# An antibody interface built on helices and loops

The target, a peptidoglycan binding-like domain-containing protein from Campylobacterales, poses a problem of mixed chemistry. Hydrophobic side chains lie beside lysines and glutamates, so a binder must cover greasy surface without stranding charges away from water. The structures and binding effects described here may be plausible, but all are computed and none is measured.

Target sequence: MKQREAKVSFQALSMGESGTMVYIVQKILNTIGYELKEDGIFSFKTQKAVKEFQETKDTLLVDGIVGYKTMKAIDEMSSISQIDK

Starting antibody Fv: VH: QVQLVQSGAEVKKPGASVKVSCKASGYTFTSYLISWVRQAPGQGIEWMGWIVPESGVPNYAQKVQGRVTMTTDRSTSTAYMDLRSLRSDDTAVYYCARQPKITFDDDDDKPPEMVWGQGTTVTVSS VL: DVVMTQSPLSLPVTLGQPASISCRSSQSLLYYDGNSELNWFQQRPGQSPRRLIYKVSNRESGVPDRFSGSGSGTDFTLKISRVEAEDVGFYYCMQSRGLRFTFGGGTKVEIK

In silico complex, binder last:
């Protein structure tokens, strides 16, 4: 059970950043059909994947930035299979 | 040799379900997506969705959302498409296809060839 | 979803003559690497579809050079320079930009 869903501060991730959160985003994007290098570096290729994912959702701004709404949408899509499996 | 072999033809009544299998061989099953499409008699190709075999995460076309379940069994390299609440307009040939994952690598690289199953005819009639 | 519109829907041609099929997308298929994710598929009678062209103009292995693709952005064309009897069948454009693929409605090529 999630403790604090709507109140969690989420540091947006964008091109040029690196670290564990970028690695996690890359890994989750790969579960939904992308093939990104999971190196924790928010490169040009990671930005393309984010923009492309955002284009598939009417509710998302296509800016290549992983903010709260984009991260939530990616996580929701990746979770569907775990329920059915 | 890369090969996708589908289960045999099915005849169903409206309201029933059908589960089509697609057994893959000749490649690393988890390295590609499996897409499902269908083609009604005399009609064009309609994309139904895909599944990521490594993660089991599907991506469904809006038109079939809620009626379709796509799964994989990695131990047998087999993908499944289960379509429920069948209607007569679900009569079609159903294809699975091996599809490359979405990559943004070198532009000069030729994308891997798409490989199609032989098709499974599903007829829905009263 | 990106809507793919093909024309014509039916294309009777005389053997040895050229054929041209148009495909238009409702959104640009261009990535900023300069590539457009537009594919052409052939489906001969009674067979599964096969890819002829990828990334607008690149022929798949074993595809004769009488097939060529061109276009950019939203407007794309498949040409057959000299139609042969084996070219009878359906032709589909398909966009593969992103998570959701969409096909054009298809063009039936037949010998008149």
């Amino acid at each position: 059970m999630k403790q604090r869903e709507a109140k969690v501060s989420f540091q947006a991730l964008s091109m040029g950043e690196s670290g564990t959160m970028v690695y996690i985003v890359q890994k989750i994007l790969n579960t939904i059909g992308y093939e990104l290098k999971e190196d924790g570096i928010f490169s040009f290729k990671t930005q393309k994947a984010v923009k492309e994912f955002q284009e598939t959702k009417d509710t998302l701004l296509v800016d290549g930035i992983v903010g709260y709404k984009t991260m939530k949408a990616i996580d929701e899509m990746s979770s569907i299979s775990q329920i059915d499996k | 040799q890369v090969q996708l072999v589908q289960s045999g033809a099915e005849v169903k009544k409206p309201g029933a379900s059908v589960k089509v299998s697609c057994k893959a061989s000749g490649y690393t099953f988890t390295s590609y997506l499996i897409s499902w499409v269908r083609q009604a008699p005399g009609q064009g190709i309609e994309w139904m969705g895909w599944i990521v075999p490594e993660s089991g995460v599907p991506n469904y076309a809006q038109k079939v959302q809620g009626r379709v379940t796509m799964t994989t069994d990695r131990s047998t390299s087999t993908a499944y498409m289960d379509l429920r609440s069948l209607r007569s307009d679900d009569t079609a040939v159903y294809y699975c296809a091996r599809q490359p994952k979405i990559t943004f690598d070198d532009d000069d690289d030729k994308p891997p060839e798409m490989v199609w199953g032989q098709g499974t005819t599903v007829t829905v009639s009263s | 979803d990106v809507v793919m519109t093909q024309s014509p829907l039916s294309l009777p041609v005389t053997l040895g003559q050229p054929a041209s099929i148009s495909c238009r997308s409702s959104q640009s298929l261009l990535y900023y690497d300069g590539n457009s994710e537009l594919n052409w598929f052939q489906q001969r009678p009674g067979q599964s579809p096969r890819r002829l062209i990828y990334k607008v103009s690149n022929r798949e292995s074993g595809v004769p050079d009488r097939f060529s693709g061109s276009g950019s952005g939203t407007d794309f064309t498949l040409k057959i320079s000299r139609v042969e009897a084996e070219d009878v069948g359906f032709y589909y454009c398909m966009q593969s930009r992103g998570l959701r693929f969409t096909f054009g409605g298809g063009t039936k090529v037949e010998i008149k």

Numbering runs sequentially along each chain. Binder residues are marked VH or VL, and unmarked residues belong to the target. Each variant is compared with the baseline, the best design so far.

## The CDR3 loops

Could VL L99→I weaken the interaction with the target?

Result: Yes, it likely weakens it greatly. In CDR-L3, leucine rests against Y34, F53, T56 and M77, while isoleucine keeps only Y34. VH N59 also loses M77, and VL Y32 loses F44. Branching nearer the backbone probably fits this hydrophobic patch poorly.

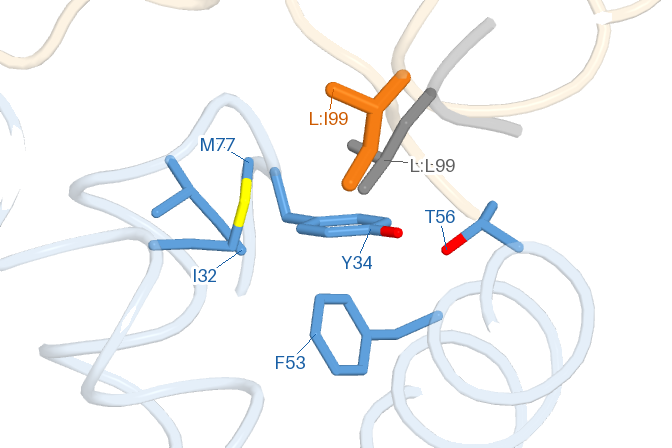
VL L99→I near target Y34, F53, T56 and M77, with the old side chain gray, the new one orange and target residues blue. Only one of the repeated predictions is pictured each time, with dashes for its possible hydrogen bonds; the text counts only contacts that most of the models share.

How would you characterise the impact of VL R97→K on the bound state?

Result: Its predicted stability is about the same. Both side chains form a salt bridge from CDR-L3 to E55, suggesting that either positive group serves.

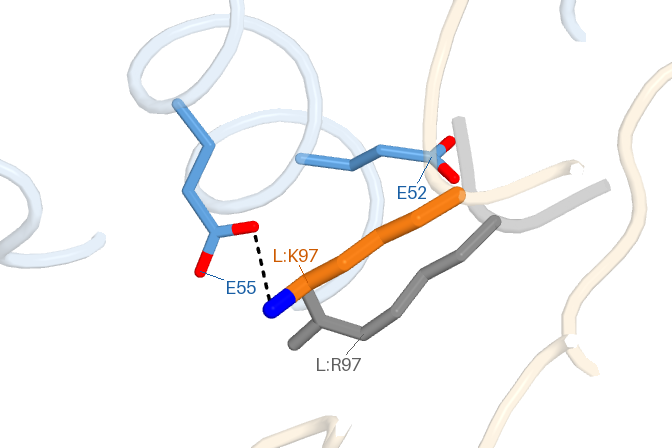
VL R97→K with target E52 and E55.

How does VH K101→R alter the way the binder recognises the target?

Result: Predicted recognition is essentially unchanged. Arginine keeps this CDR-H3 position's contact with E35 and adds hydrogen bonds to the N30 and Y34 backbone. These may merely replace bonds to water.

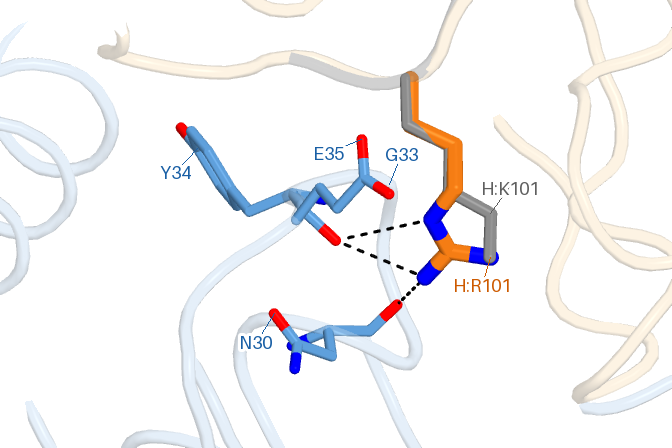
VH K101→R with target N30, G33, Y34 and E35.

Is VL G98→Q worth making?

Result: Probably not; binding is predicted to fall sharply. The glycine's backbone hydrogen-bonds to E52, whereas the variant yields no reliable model of the complex. CDR-L3 may need glycine's small size or flexibility, though that remains a guess.

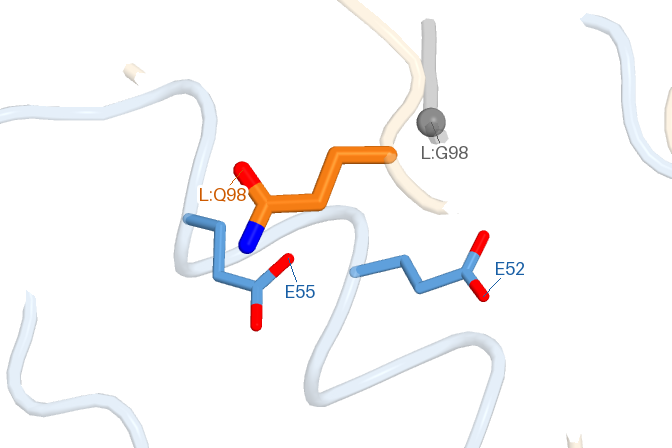
VL G98→Q with target E52 and E55.

## CDR-H3 and CDR-L3 around target Y34

Could VH D106→N loosen the binder's hold?

Result: Unlikely; it should stay similar. The aspartate only grazes K45, and asparagine makes no lasting contact. This peripheral charge seems to contribute little.

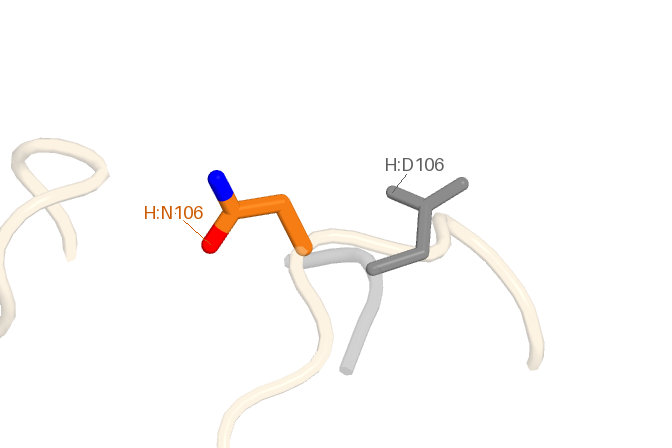
VH D106→N, with no target residue near enough to draw.

What does VH F104→Y do to the bound state?

Result: The modelled complex is destabilised. Phenylalanine lies against Y34, L36, K45, K48 and A49. Tyrosine keeps these and adds packing and a hydrogen bond with E52. The contacts do not explain the loss, though partly burying a hydroxyl may carry a cost.

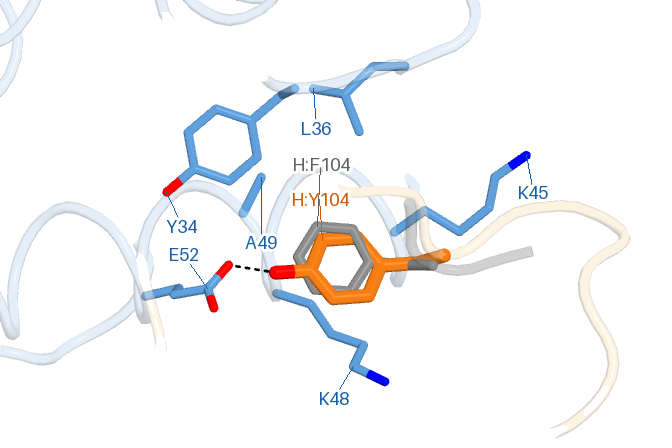
VH F104→Y with target Y34, L36, K45, K48, A49 and E52.

How does VL L99→F affect recognition?

Result: Recognition is predicted to worsen. The ring keeps Y34 and reaches I32 but gives up F53, T56 and M77, despite which the variant gains a salt bridge elsewhere, from VH R74 to D84. As with isoleucine, hydrophobicity apparently cannot substitute for leucine's shape.

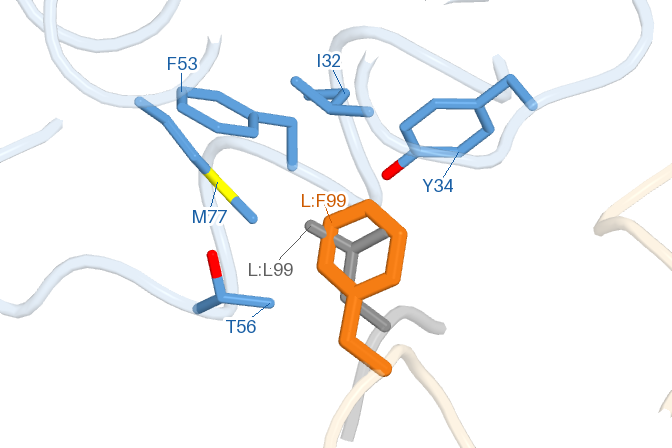
VL L99→F with target I32, Y34, F53, T56 and M77.

What about VH F104→S: worth it?

Result: Probably not; a large drop in binding is expected. Serine only brushes K45, and the ring's packing disappears. A small polar group presumably cannot cover the nonpolar surface offered by Y34, A49 and the lysine stems.

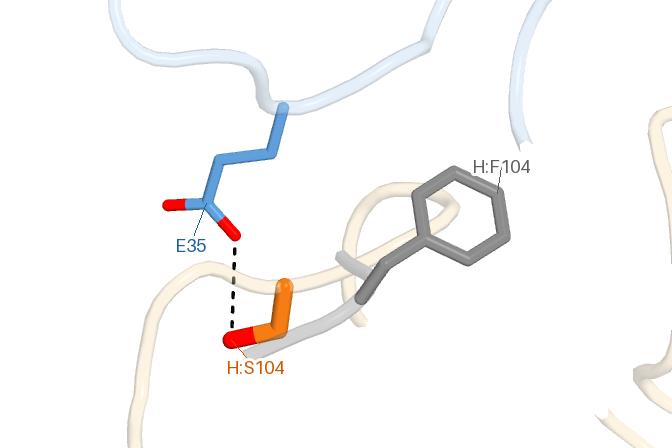
VH F104→S with target E35, the old binder superimposed on the new pose.

Could VH D105→T weaken the interaction?

Result: Unlikely; little change is predicted. Threonine gives up the salt bridge to K45 and finds no steady partner, while VH I102 gains contact with G33. The bridge may be worth little because water competes for both charges.

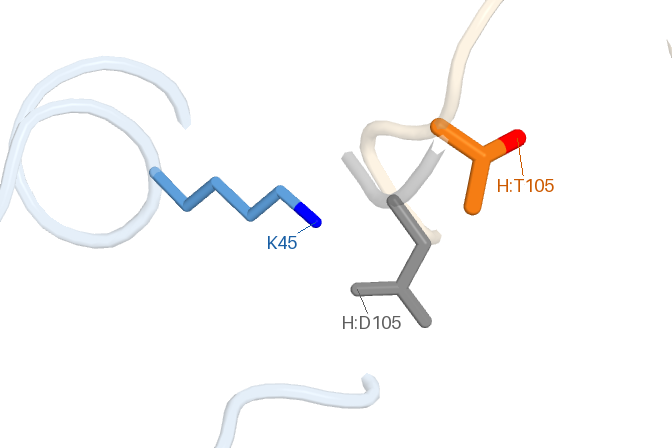
VH D105→T with target K45.

## The CDR-H2 edge

What is the impact of VH V57→A on the bound state?

Result: It is predicted to be less stable. Valine nestles against T31, I32, M77 and S78, whereas alanine makes only glancing contacts. VL Y32 picks up K51, but that apparently cannot repay the lost packing.

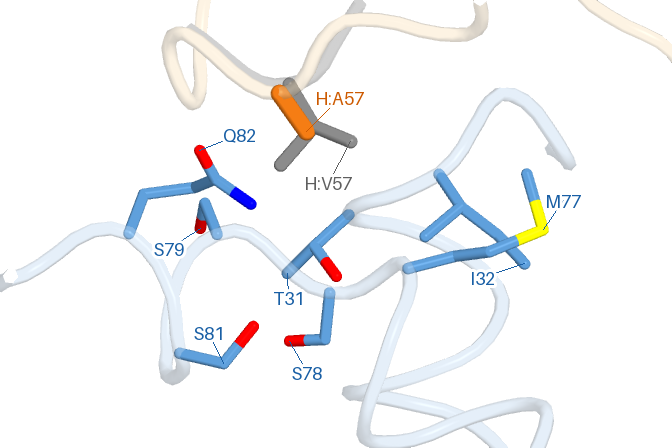
VH V57→A with target T31, I32, M77 and S78.

How does VH P58→Y alter recognition?

Result: Modelled recognition worsens. Tyrosine extends proline's I80 contact to S81 and Q82. Meanwhile VH W50 meets M77, and VH R74 packs and forms a salt bridge with D84. These gains leave the decline unexplained; proline's rigidity may help shape the loop.

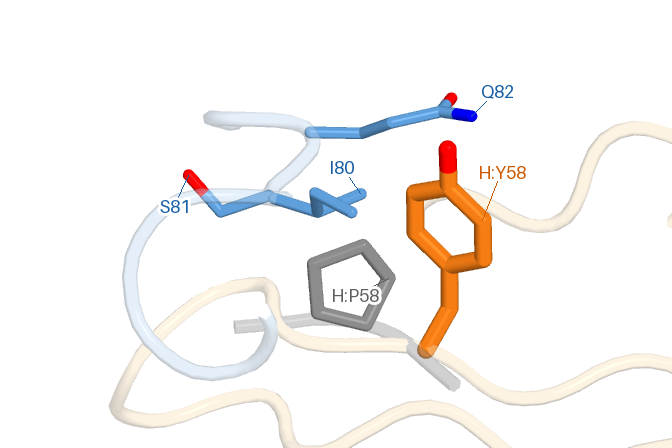
VH P58→Y with target I80, S81 and Q82.

## The VL loops and the VH packing sites

Is VL Y32→R worth trying?

Result: Not for binding; no real change is expected. This CDR-L1 position trades packing on F44 for a positive charge near K51, and VH I102 gains G33. The flexible side chains may let water soften the repulsion.

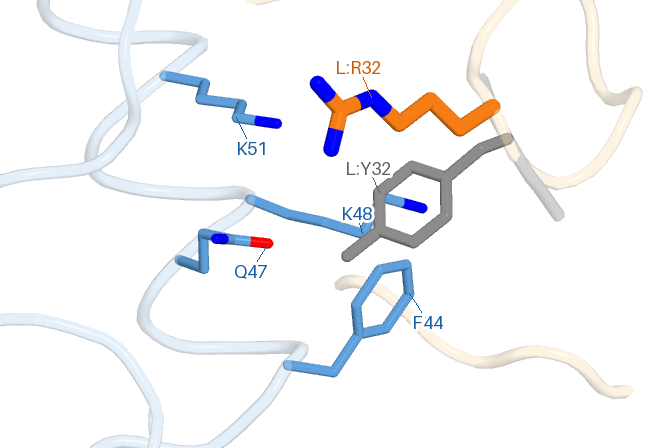
VL Y32→R with target F44, Q47, K48 and K51.

Could VL R100→Q weaken the interaction?

Result: Unlikely; it should strengthen it, and this variant becomes the baseline. Neither residue at this CDR-L3 position holds a steady target contact, but VH I102 gains G33 and VL Y32 gains K51. Both contacts also appear in variants without a predicted gain, so they hardly explain it. Removing the charge may help the loops settle.

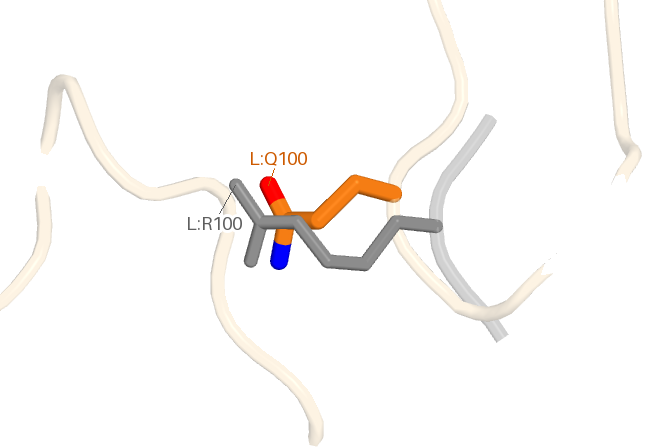
VL R100→Q, with no target residue within drawing range.

How would you characterise the bound state after VH V57→H?

Result: The prediction is that it is destabilised. In the new baseline, valine touches T31, I32 and S78. Histidine touches I32 and M77, while VH N59 and VL L99 both lose M77. Together with alanine, this suggests a space sized for valine.

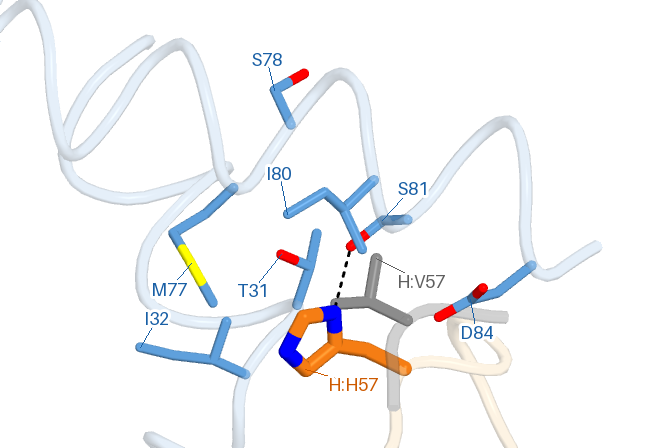
VH V57→H with target T31, I32, M77 and S78.

How does VH F104→L affect recognition?

Result: Recognition is expected to worsen. Leucine retains Y34, K48 and A49 and adds a backbone hydrogen bond to K48, but loses the E52 contact that phenylalanine makes in this baseline. VH T103 also leaves E35, and VL G98 loses its bond to E52. Of the side chains tried, a flat, nonpolar ring seems to fit best.

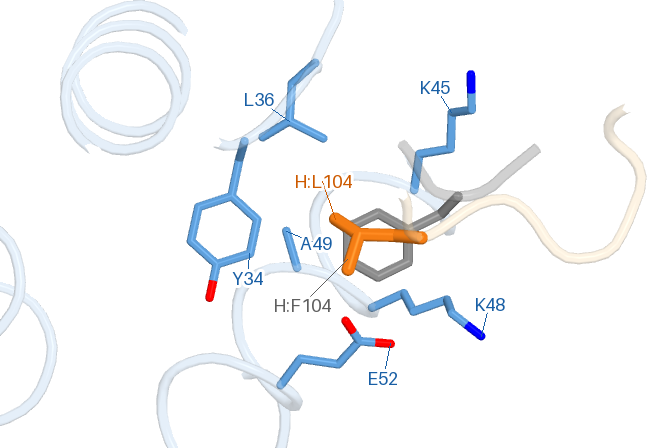
VH F104→L with target Y34, K48, A49 and E52.

Is VL Y31→N worthwhile?

Result: Probably, yes. A gain in binding is predicted, and the change is carried forward. The baseline's tyrosine only packs against E52, whereas asparagine hydrogen-bonds to it, and neighbouring VL Y32 gains E55. The compact amide may let CDR-L1 sit better on this charged helix.

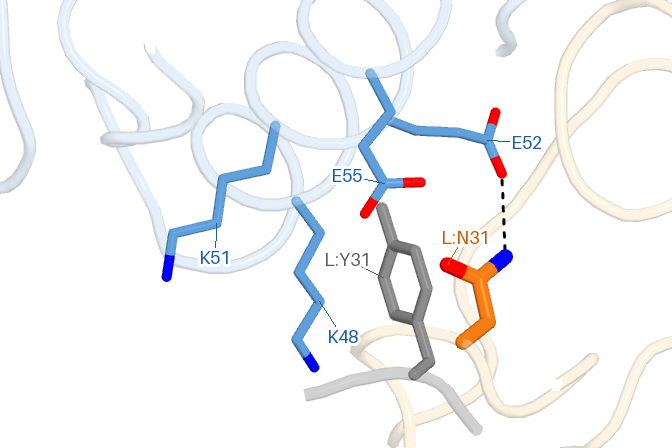
VL Y31→N with target K48, K51, E52 and E55.

## The whole interface

The best design carries VL Y31→N/R100→Q. It has a confidently modelled interface and is predicted to bind better than the starting antibody.

Final sequence: VH: QVQLVQSGAEVKKPGASVKVSCKASGYTFTSYLISWVRQAPGQGIEWMGWIVPESGVPNYAQKVQGRVTMTTDRSTSTAYMDLRSLRSDDTAVYYCARQPKITFDDDDDKPPEMVWGQGTTVTVSS VL: DVVMTQSPLSLPVTLGQPASISCRSSQSLLNYDGNSELNWFQQRPGQSPRRLIYKVSNRESGVPDRFSGSGSGTDFTLKISRVEAEDVGFYYCMQSRGLQFTFGGGTKVEIK

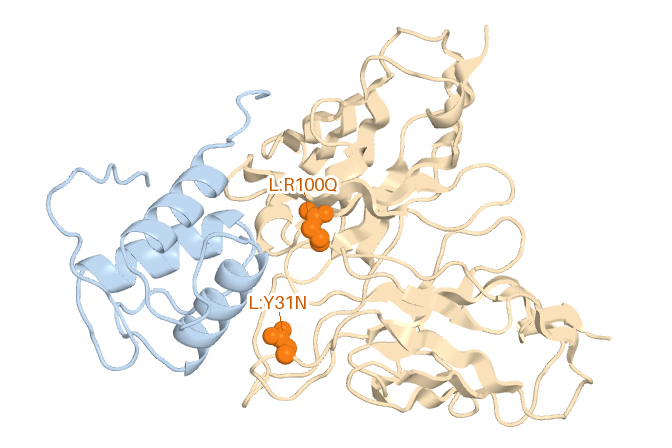
The final complex, with the target pale blue, the binder pale orange and the changed side chains, VL N31 and VL Q100, as orange spheres.

The predictions favor closely fitted nonpolar side chains at the core: phenylalanine at VH 104 against Y34, K48 and A49, leucine at VL 99 against Y34, T56 and M77, and valine at VH 57 against T31 and I32. They also favor keeping VL G98 and VH P58. The backbone of VH I102 pairs with G33 and E35, although no variant tests that position.

Along the charged helix, the predictions favor asparagine at VL 31 facing E52 and accept arginine or lysine at VL 97 facing E55. Just behind the interface, neutral glutamine is preferred to arginine at VL 100. The charges at VH 105 and VH 106 each appear dispensable.

What the models argue against is shrinking, enlarging or reshaping the core side chains, or accepting a change simply because it adds contacts. On this target, an extra hydrogen bond or salt bridge often brings no predicted gain.